Student: How can an antibody grip a surface where acidic side chains sit among lysines and aromatic rings? That is the problem posed by this largely helical site on HxlR, an HTH-type transcriptional activator from Bacillus subtilis.

The target sequence is: MSRMDDKRFNCEKELTLAVIGGKWKMLILWHLGKEGTKRFNELKTLIPDITQKILVNQLRELEQDMIVHREVYPVVPPKVEYSLTPHGESLMPILEAMYEWGKGYMELIDIDKNVMKESL

The starting antibody Fv is: VH: QVQLVQSGAEVKKPGASVKVSCKASGYTFNMELIHWVRQAPGQGLEWMGRIIVIRGKTKYAPRLQDRVTMTRDTSTSTVYMELSSLRSEDTAVYYCARKLGYRGDYWGQGTTVTVSS VL: DVVMTQSPLSLPVTLGQPASISCKSSQSVRYNRIGSELNWFQQRPGQSPRRLIYEASKRASGVPDRFSGSGSGTDFTLKISRVEAEDVGVYYCMQKQNFPATFGQGTRLEIK

Folding the sequences together gives this model.
């Protein structure tokens, strides 16, 4: 069952925002795309302001949307890893374009880079 | 196609001022951020400053901040760089550049300014 | 001001051979965890400069894939895998992470 069932959109771009939008999903996708496979605690460290409960929910939605793959290894204790699916990888050029546009926009409106949490 | 077209060569005496123009021509006249860079004969590149065109907001290299002024006329898609109290060491080719060091940057053709007695 | 130091300053190269230019900054020019605000420009004789590389390793549009950039933080390299006659000119690194923007001294590439 898709999370998009029973939803209506004004355009295809709005659907894309429903998949990657919000406060946290683009950060999660960026780290997985740029740095590769991560465990849960590694993602929590990379995004320190996210709560554990919120991170669990964000990863679950990304998995349900077929953007993130969750792999469980049958060892003791269980090892769980997250990575981008091929469809998730196809979002990386879009995220890169958003990043570059945002950098140019920061210069245009003359704001300090220190307003970006990731730069810390 | 976007082009940045600069005003022609200038010969000036020490103590004078020079005002170089940089105009967007062709398909688009979007001059969001314009940088000025100069190059003395046989020397490397020196960043002079930049102007955020829509707001007229400027930042200048500290070495030049007392002598350089950058302005714009948004109605003609033109930016100006004025350098005052000219010295022989200001002899250079002056370039304008759109979005220096960023995706989509372009350089003007350069304007030769010669300062001699 | 951040000092950008290039080496070598003069680089004679045989056609078809590789070339490598170093650029070192006096301060980190890192933008984020992965990227650095380090640019490479090429100035052919009698022409305006043009961008080759941005964010240390990203090729600008229309730049041949024989050009590549690498490095992070303070140490950067521009490589040309097989030098062609059209590559003659002066190469500059530039940072704009730290105000004011600053260029290296330039590396003159010439064909032997």
């Amino acid at each position: 069952m898709s999370r998009m069932d029973d939803k209506r959109f004004n355009c295809e771009k709005e659907l894309t925002l429903a998949v990657i939008g919000g406060k946290w999903k683009m950060l999660i996708l960026w780290h997985l795309g740029k740095e590769g496979t991560k465990r849960f605690n590694e993602l929590k460290t990379l995004i320190p302001d996210i709560t554990q409960k919120i991170l669990v929910n964000q990863l679950r939605e990304l998995e349900q949307d077929m953007i993130v793959h969750r792999e469980v290894y049958p060892v003791v204790p269980p090892k769980v890893e997250y990575s981008l699916t091929p469809h998730g990888e196809s979002l990386m050029p879009i995220l890169e374009a958003m990043y570059e546009w945002g950098k140019g926009y920061m210069e245009l409106i003359d704001i300090d880079k220190n307003v970006m949490k990731e730069s810390l | 196609q976007v082009q940045l077209v600069q005003s022609g060569a200038e010969v000036k005496k020490p103590g004078a001022s020079v005002k170089v123009s940089c105009k967007a021509s062709g398909y688009t006249f979007n001059m969001e951020l314009i940088h000025w860079v100069r190059q003395a004969p046989g020397q490397g590149l020196e960043w002079m400053g930049r102007i955020i065109v829509i707001r007229g907001k400027t930042k200048y290299a500290p070495r030049l901040q007392d002598r350089v002024t950058m302005t714009r006329d948004t109605s003609t898609s033109t930016v100006y760089m004025e350098l005052s109290s000219l010295r022989s060491e200001d002899t250079a080719v002056y370039y304008c550049a759109r979005k220096l060091g960023y995706r989509g940057d372009y350089w003007g053709q350069g304007t030769t300014v010669t300062v001699s007695s | 001001d951040v000092v950008m130091t290039q080496s070598p300053l003069s680089l004679p190269v045989t056609l078809g051979q590789p070339a490598s230019i170093s650029c070192k900054s006096s301060q980190s020019v890192r933008y984020n965890r992965i990227g650095s605000e380090l640019n490479w420009f090429q100035q052919r004789p009698g022409q305006s400069p043009r961008r080759l590389i941005y964010e240390a390793s990203k090729r600008a549009s229309g730049v041949p894939d024989r050009f590549s950039g690498s490095g992070s933080g303070t140490d950067f390299t521009l490589k040309i895998s097989r030098v062609e006659a059209e590559d003659v000119g002066v190469y500059y690194c530039m940072q704009k992470q730290n105000f004011p923007a600053t260029f290296g001294q330039g590396t003159r590439l010439e064909i032997k």

Tutor: Charges need suitable partners, and rings need close packing. All structures and binding effects here are computed, not measured. Numbering is sequential along each chain. HC and LC mark the antibody's heavy and light chains, and unmarked residues belong to the target.

Student: LC Tyr31 lies against the target's Tyr99, Lys103 and Lys113, LC Arg33 pairs with Glu35 and touches Leu46, and LC Tyr54 hydrogen-bonds to Glu100. What do LC Y31E, R33F and Y54H do?

Tutor: Predicted affinity is far lower. No reliable pose emerges, so losing those contacts is only a plausible cause.

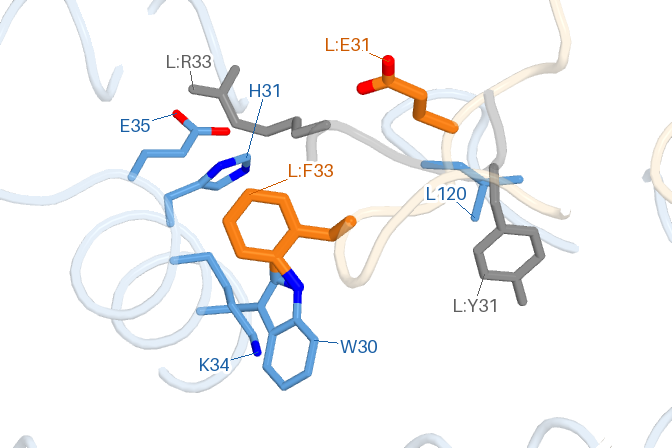
LC R33F and Y31E near Trp30, His31, Lys34 and Glu35, with old side chains overlaid in gray, new ones orange and target residues blue. Throughout, dashed lines are the polar contacts of just the one model drawn; the text follows the consensus of the predictions, so the two can differ.

Student: What about LC I34E, where isoleucine touches the target's Lys34?

Tutor: Predicted affinity is about the same, so the starting design stays. The glutamate hydrogen-bonds to Trp30, but repulsion from Glu35 and Glu118 may cancel that gain.

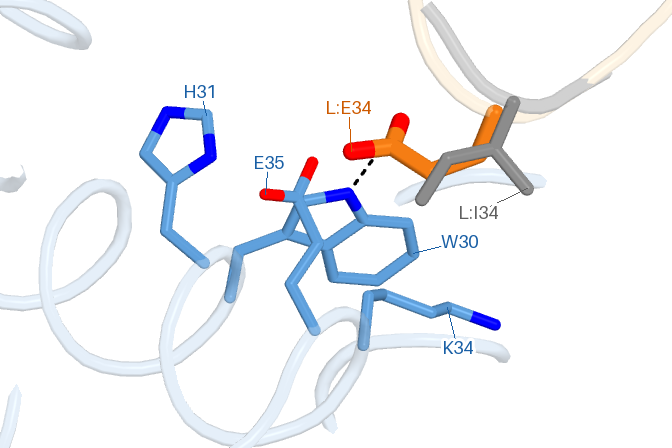
LC I34E beside the target's Trp30, His31, Lys34 and Glu35.

Student: And LC I34Y, E37D and A101F? LC Glu37 pairs with Lys103, while the alanine has no steady contact.

Tutor: The modelled interface improves, making this the best design so far. LC Tyr34 rests against Trp30, His31, Lys34 and Glu35, hydrogen-bonding to His31 and Glu35. LC Asp37 pairs with both Lys103 and Lys113, and the phenylalanine adds no lasting contact. A ring with a polar tip seems suited to this mixed patch, though no mutation is isolated.

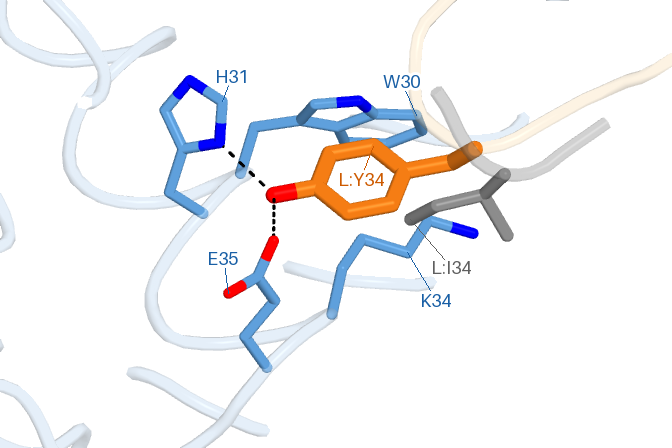
LC I34Y beside the target's Trp30, His31, Lys34 and Glu35.

Student: Suppose LC Y31W and Y34K replace both those CDR-L1 tyrosines, and HC I52R replaces an isoleucine touching Leu108 and Asp110.

Tutor: Predicted affinity is much lower, with no trustworthy pose to explain it.

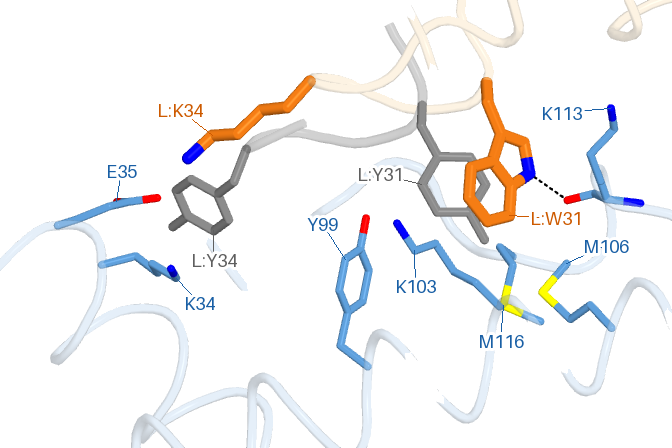
LC Y31W and Y34K, with the target's Lys34, Glu35, Tyr99 and Lys103.

Student: LC Lys96 pairs with Glu107, and both it and LC Gln97 make backbone hydrogen bonds to Lys113. What follows from LC K96D and Q97L, plus HC V53T at a noncontacting position?

Tutor: Predicted affinity is higher, and all three carry forward. LC Leu97 keeps the backbone bond and packs against Lys113, perhaps along its hydrocarbon stem. LC Asp96 and HC Thr53 make no steady contact, and LC Asp37 loses Lys113, so the contacts explain the gain only partly.

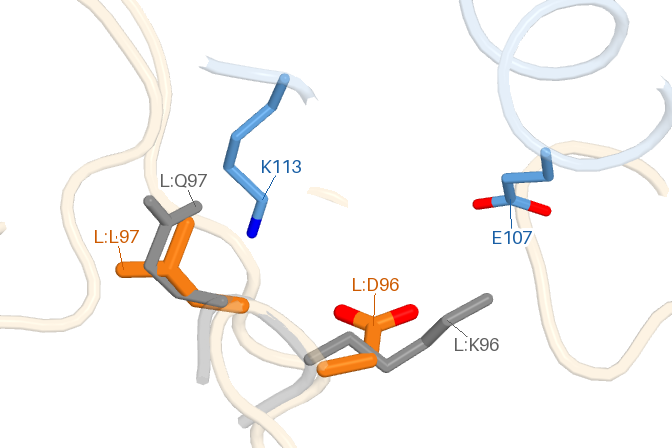
LC K96D and Q97L with Glu107 and Lys113.

Student: How about LC Y34T, D37E and L97Q, at the positions meeting the Trp30 patch, Lys103 and Lys113?

Tutor: The modelled interface deteriorates. Glutamate reaches both lysines, but threonine touches only Glu35 and glutamine just grazes Lys113. Lost packing is the likely cost.

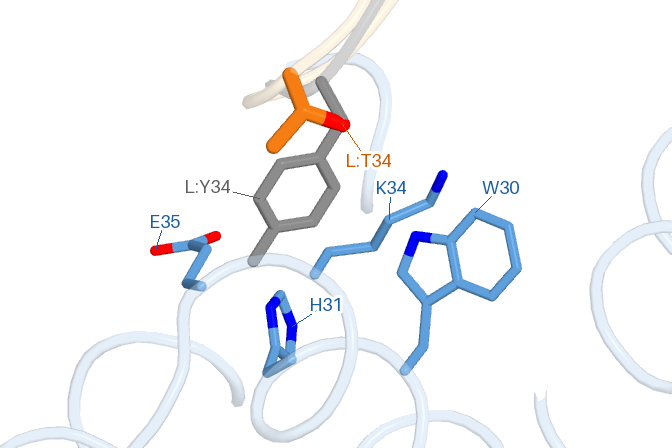
LC Y34T beside the target's Trp30, His31, Lys34 and Glu35.

Student: HC Glu32 touches Leu108, and HC Ile54 has no steady partner. What if HC E32Y and I54T accompany LC D37E?

Tutor: This mutant has lower predicted affinity. Both new HC residues merely brush Leu108. LC Glu37 gains Lys113, but HC Tyr102 and LC Tyr54 stop packing against Glu100, which may outweigh that.

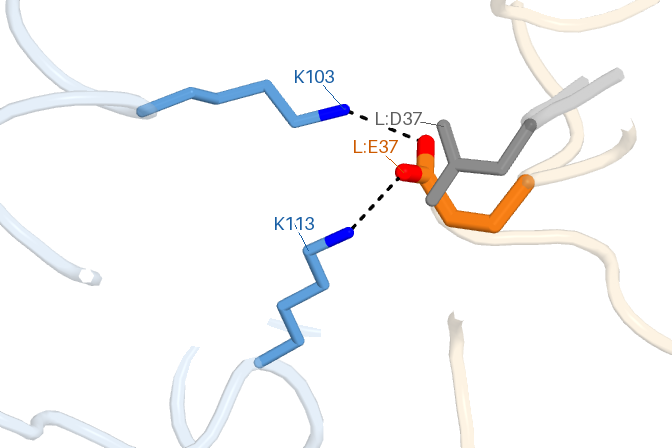
LC D37E with Lys103 and Lys113.

Student: And HC E32Y and LC D37E with LC R30I, whose arginine holds no lasting contact?

Tutor: Predicted affinity is essentially unchanged, and nothing is kept. LC Ile30 makes a backbone hydrogen bond to Lys117, possibly offsetting weaker packing at Leu108 and Tyr99.

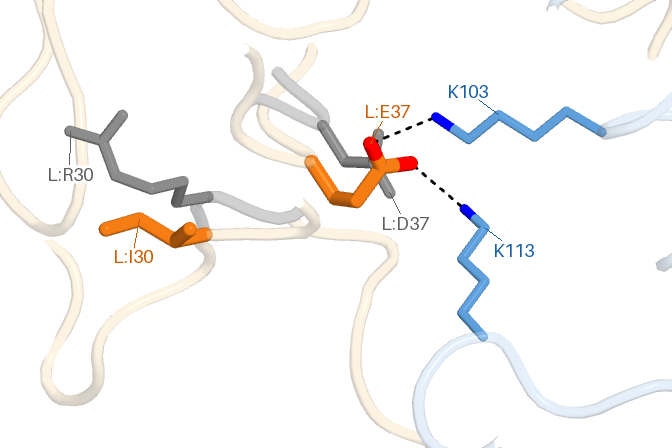
LC D37E and R30I, shown with Lys103 and Lys113.

Student: LC Gly35 has no steady contact either. What does LC G35S do alone?

Tutor: The modelled interface improves slightly, so serine joins the best design so far. It hydrogen-bonds to Tyr99 while LC Asn32 loses its own bond there, an exchange that may explain the small gain.

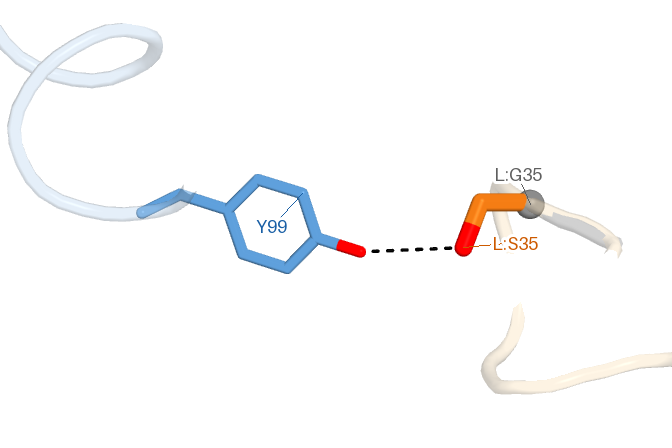
LC G35S beside Tyr99.

Student: HC Leu33 touches Glu107, whereas HC Leu100 has no stable partner. How do HC L33V and L100E fare with LC D37E?

Tutor: Predicted affinity is lower. LC Glu37 reaches both lysines, but the shorter valine scarcely meets Glu107, and HC Glu100 finds no partner. The target's Glu100 gains HC Arg103 but loses LC Tyr54 packing and its LC Lys58 salt bridge, which may contribute.

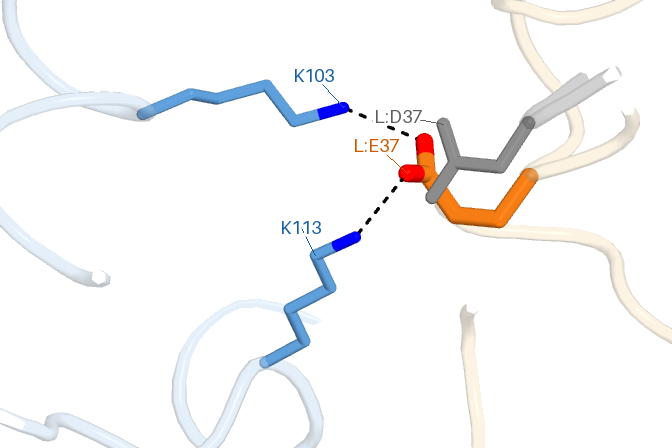
LC D37E beside Lys103 and Lys113.

Student: What about HC Y102H with LC Y34Q and D37W? The old residues meet Glu100, the Trp30 patch and Lys103, respectively.

Tutor: The modelled interface deteriorates sharply. Histidine still touches Glu100, and glutamine hydrogen-bonds to Trp30 and Glu35 but packs less. Tryptophan lies against Lys103, Met106 and Lys113 without offering a countercharge. Losing both ring packing and a salt bridge probably hurts.

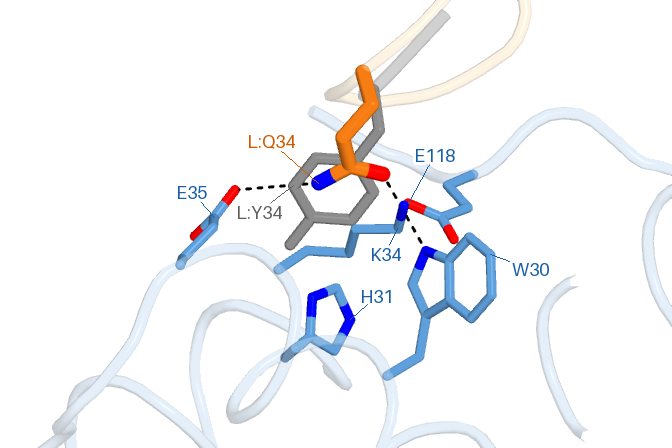
LC Y34Q with the target's Trp30, His31, Lys34 and Glu35.

Student: Take HC Y102R with LC N32V and L97E, replacing residues that touch Glu100, Glu118 and Lys113.

Tutor: Predicted affinity is lower, although arginine pairs with Glu100, glutamate pairs with Lys113 and valine retains Glu118. HC Lys99 loses its salt bridge to Glu107, and the new pairs may not repay the cost of shedding water.

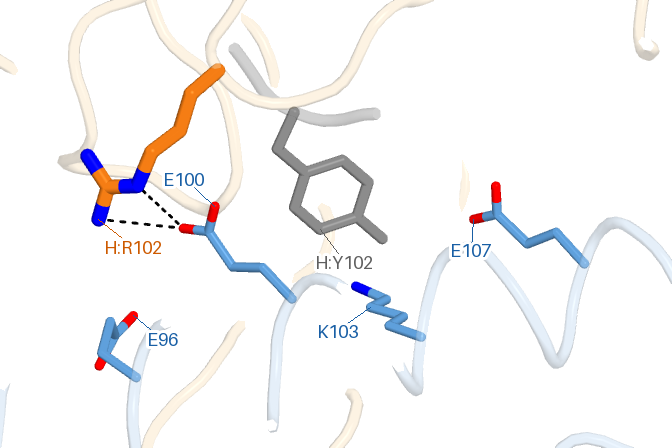
HC Y102R with Glu96, Glu100, Lys103 and Glu107.

Student: What if LC R33F replaces the arginine at Glu35 and Leu46, alongside HC G104Q and LC S57T at noncontacting positions?

Tutor: The modelled interface deteriorates slightly. Phenylalanine settles against His31, probably an incomplete substitute for the salt bridge. The other two remain unengaged.

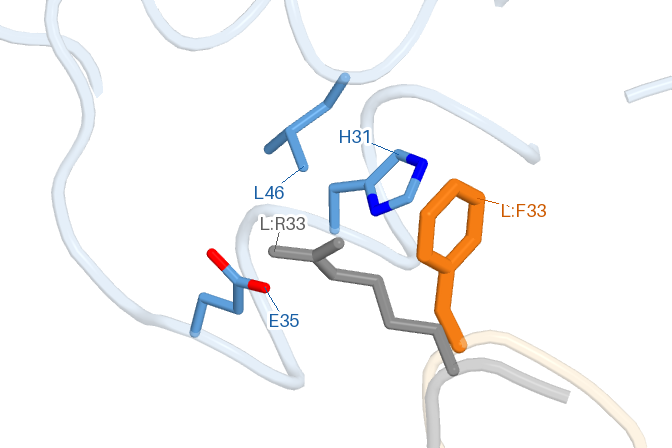
LC R33F with His31, Glu35 and Leu46.

Student: And combining HC E32Y and L33V with LC D37E, at the contacts to Leu108, Glu107 and Lys103?

Tutor: Lower predicted affinity results. Valine retains Glu107 and glutamate reaches both lysines, but tyrosine hardly touches Leu108. Packing lost elsewhere, notably at Glu100, may matter.

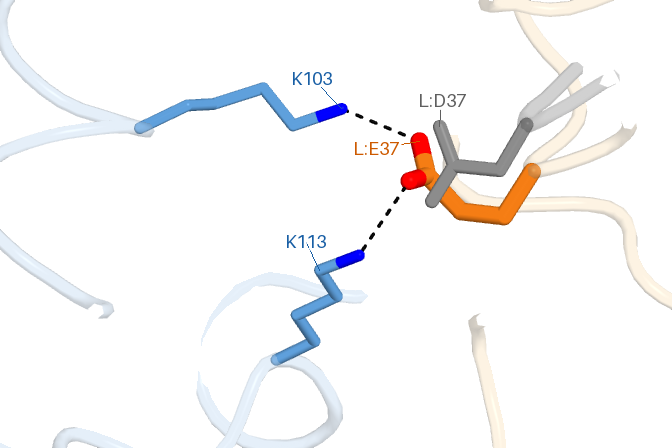
LC D37E near Lys103 and Lys113.

Student: HC Lys57 pairs with Asp110, while LC Tyr31 and LC Glu55 both engage Tyr99 and Lys103. What happens with HC K57H, LC Y31Q and LC E55F?

Tutor: Predicted affinity is far lower. Histidine only skims Asp110, glutamine keeps just Lys103, and phenylalanine lies against Tyr99, Glu100 and Lys103. That packing apparently cannot replace the lost salt bridges and hydrogen bond.

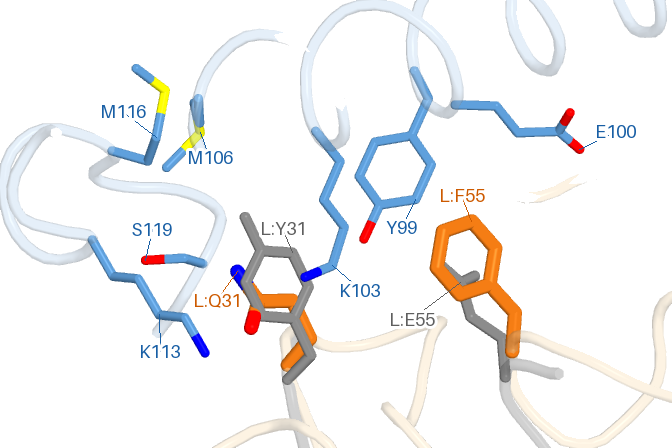
LC Y31Q and E55F with Tyr99, Glu100, Lys103 and Lys113.

Student: How about HC Y102I with LC N32I and Y54K? Both tyrosines contact Glu100, and the asparagine touches Glu118.

Tutor: Predicted affinity holds about level, and the best design so far stands. HC Ile102 retains Glu100, LC Ile32 adds Tyr99, and LC Lys54 forms a salt bridge to Glu100. These positions seem to tolerate other ways of meeting the same partners.

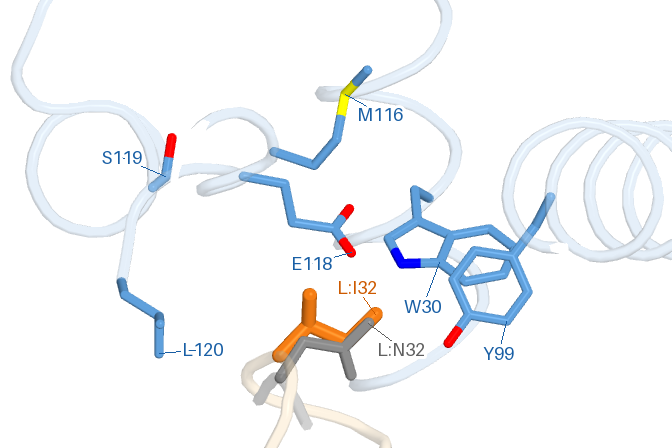
LC N32I with Trp30, Tyr99 and Glu118.

Student: What of LC R33Y at the Glu35 salt bridge, with HC G104Q and LC F101A, where neither old residue steadily touches the target?

Tutor: The modelled interface deteriorates. Tyrosine trades the salt bridge for packing against His31 and Leu120, and the other two still lack contacts. Losing that charge pair may hurt, and LC Phe101 might support the loops indirectly.

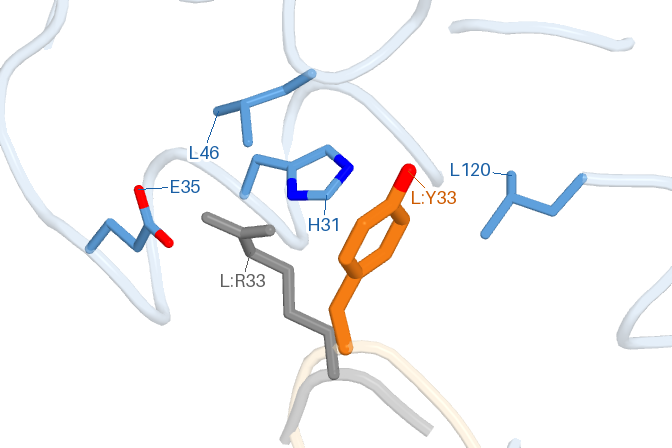
LC R33Y with His31, Glu35, Leu46 and Leu120.

Student: Which design ranks highest overall?

Tutor: The one carrying HC V53T and LC I34Y, G35S, E37D, K96D, Q97L and A101F. Its predicted affinity is far higher than the starting design's, and its interface is modelled with confidence.

Its sequence is: VH: QVQLVQSGAEVKKPGASVKVSCKASGYTFNMELIHWVRQAPGQGLEWMGRIITIRGKTKYAPRLQDRVTMTRDTSTSTVYMELSSLRSEDTAVYYCARKLGYRGDYWGQGTTVTVSS VL: DVVMTQSPLSLPVTLGQPASISCKSSQSVRYNRYSSDLNWFQQRPGQSPRRLIYEASKRASGVPDRFSGSGSGTDFTLKISRVEAEDVGVYYCMQDLNFPFTFGQGTRLEIK

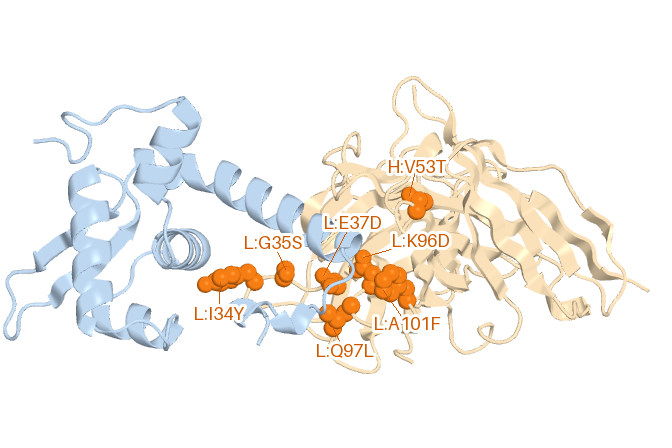
The final complex, with the target pale blue, the binder pale orange and mutated side chains as orange spheres.

Student: So what does this target want from a binder?

Tutor: The predictions favor two tyrosines in CDR-L1: LC Tyr34 on the patch around Trp30, and LC Tyr31 against Tyr99, Lys103 and Lys113. Small, polar LC Ser35 suits Tyr99. Nonpolar LC Leu97, HC Leu33 and HC Ile52 cover Lys113, Glu107 and Leu108, respectively.

They also favor matched charges. LC Asp37 and LC Glu55 meet Lys103, LC Arg33 meets Glu35, and LC Lys58 meets Glu96 and Glu100. HC Lys99 pairs with Glu107, while HC Arg50 and HC Lys57 share Asp110.

They disfavor mutants that replace either CDR-L1 tyrosine or swap charged partners for aromatic rings, and extra salt bridges do not reliably help. Most mutations come in groups, however, so these preferences at single positions are largely inferences.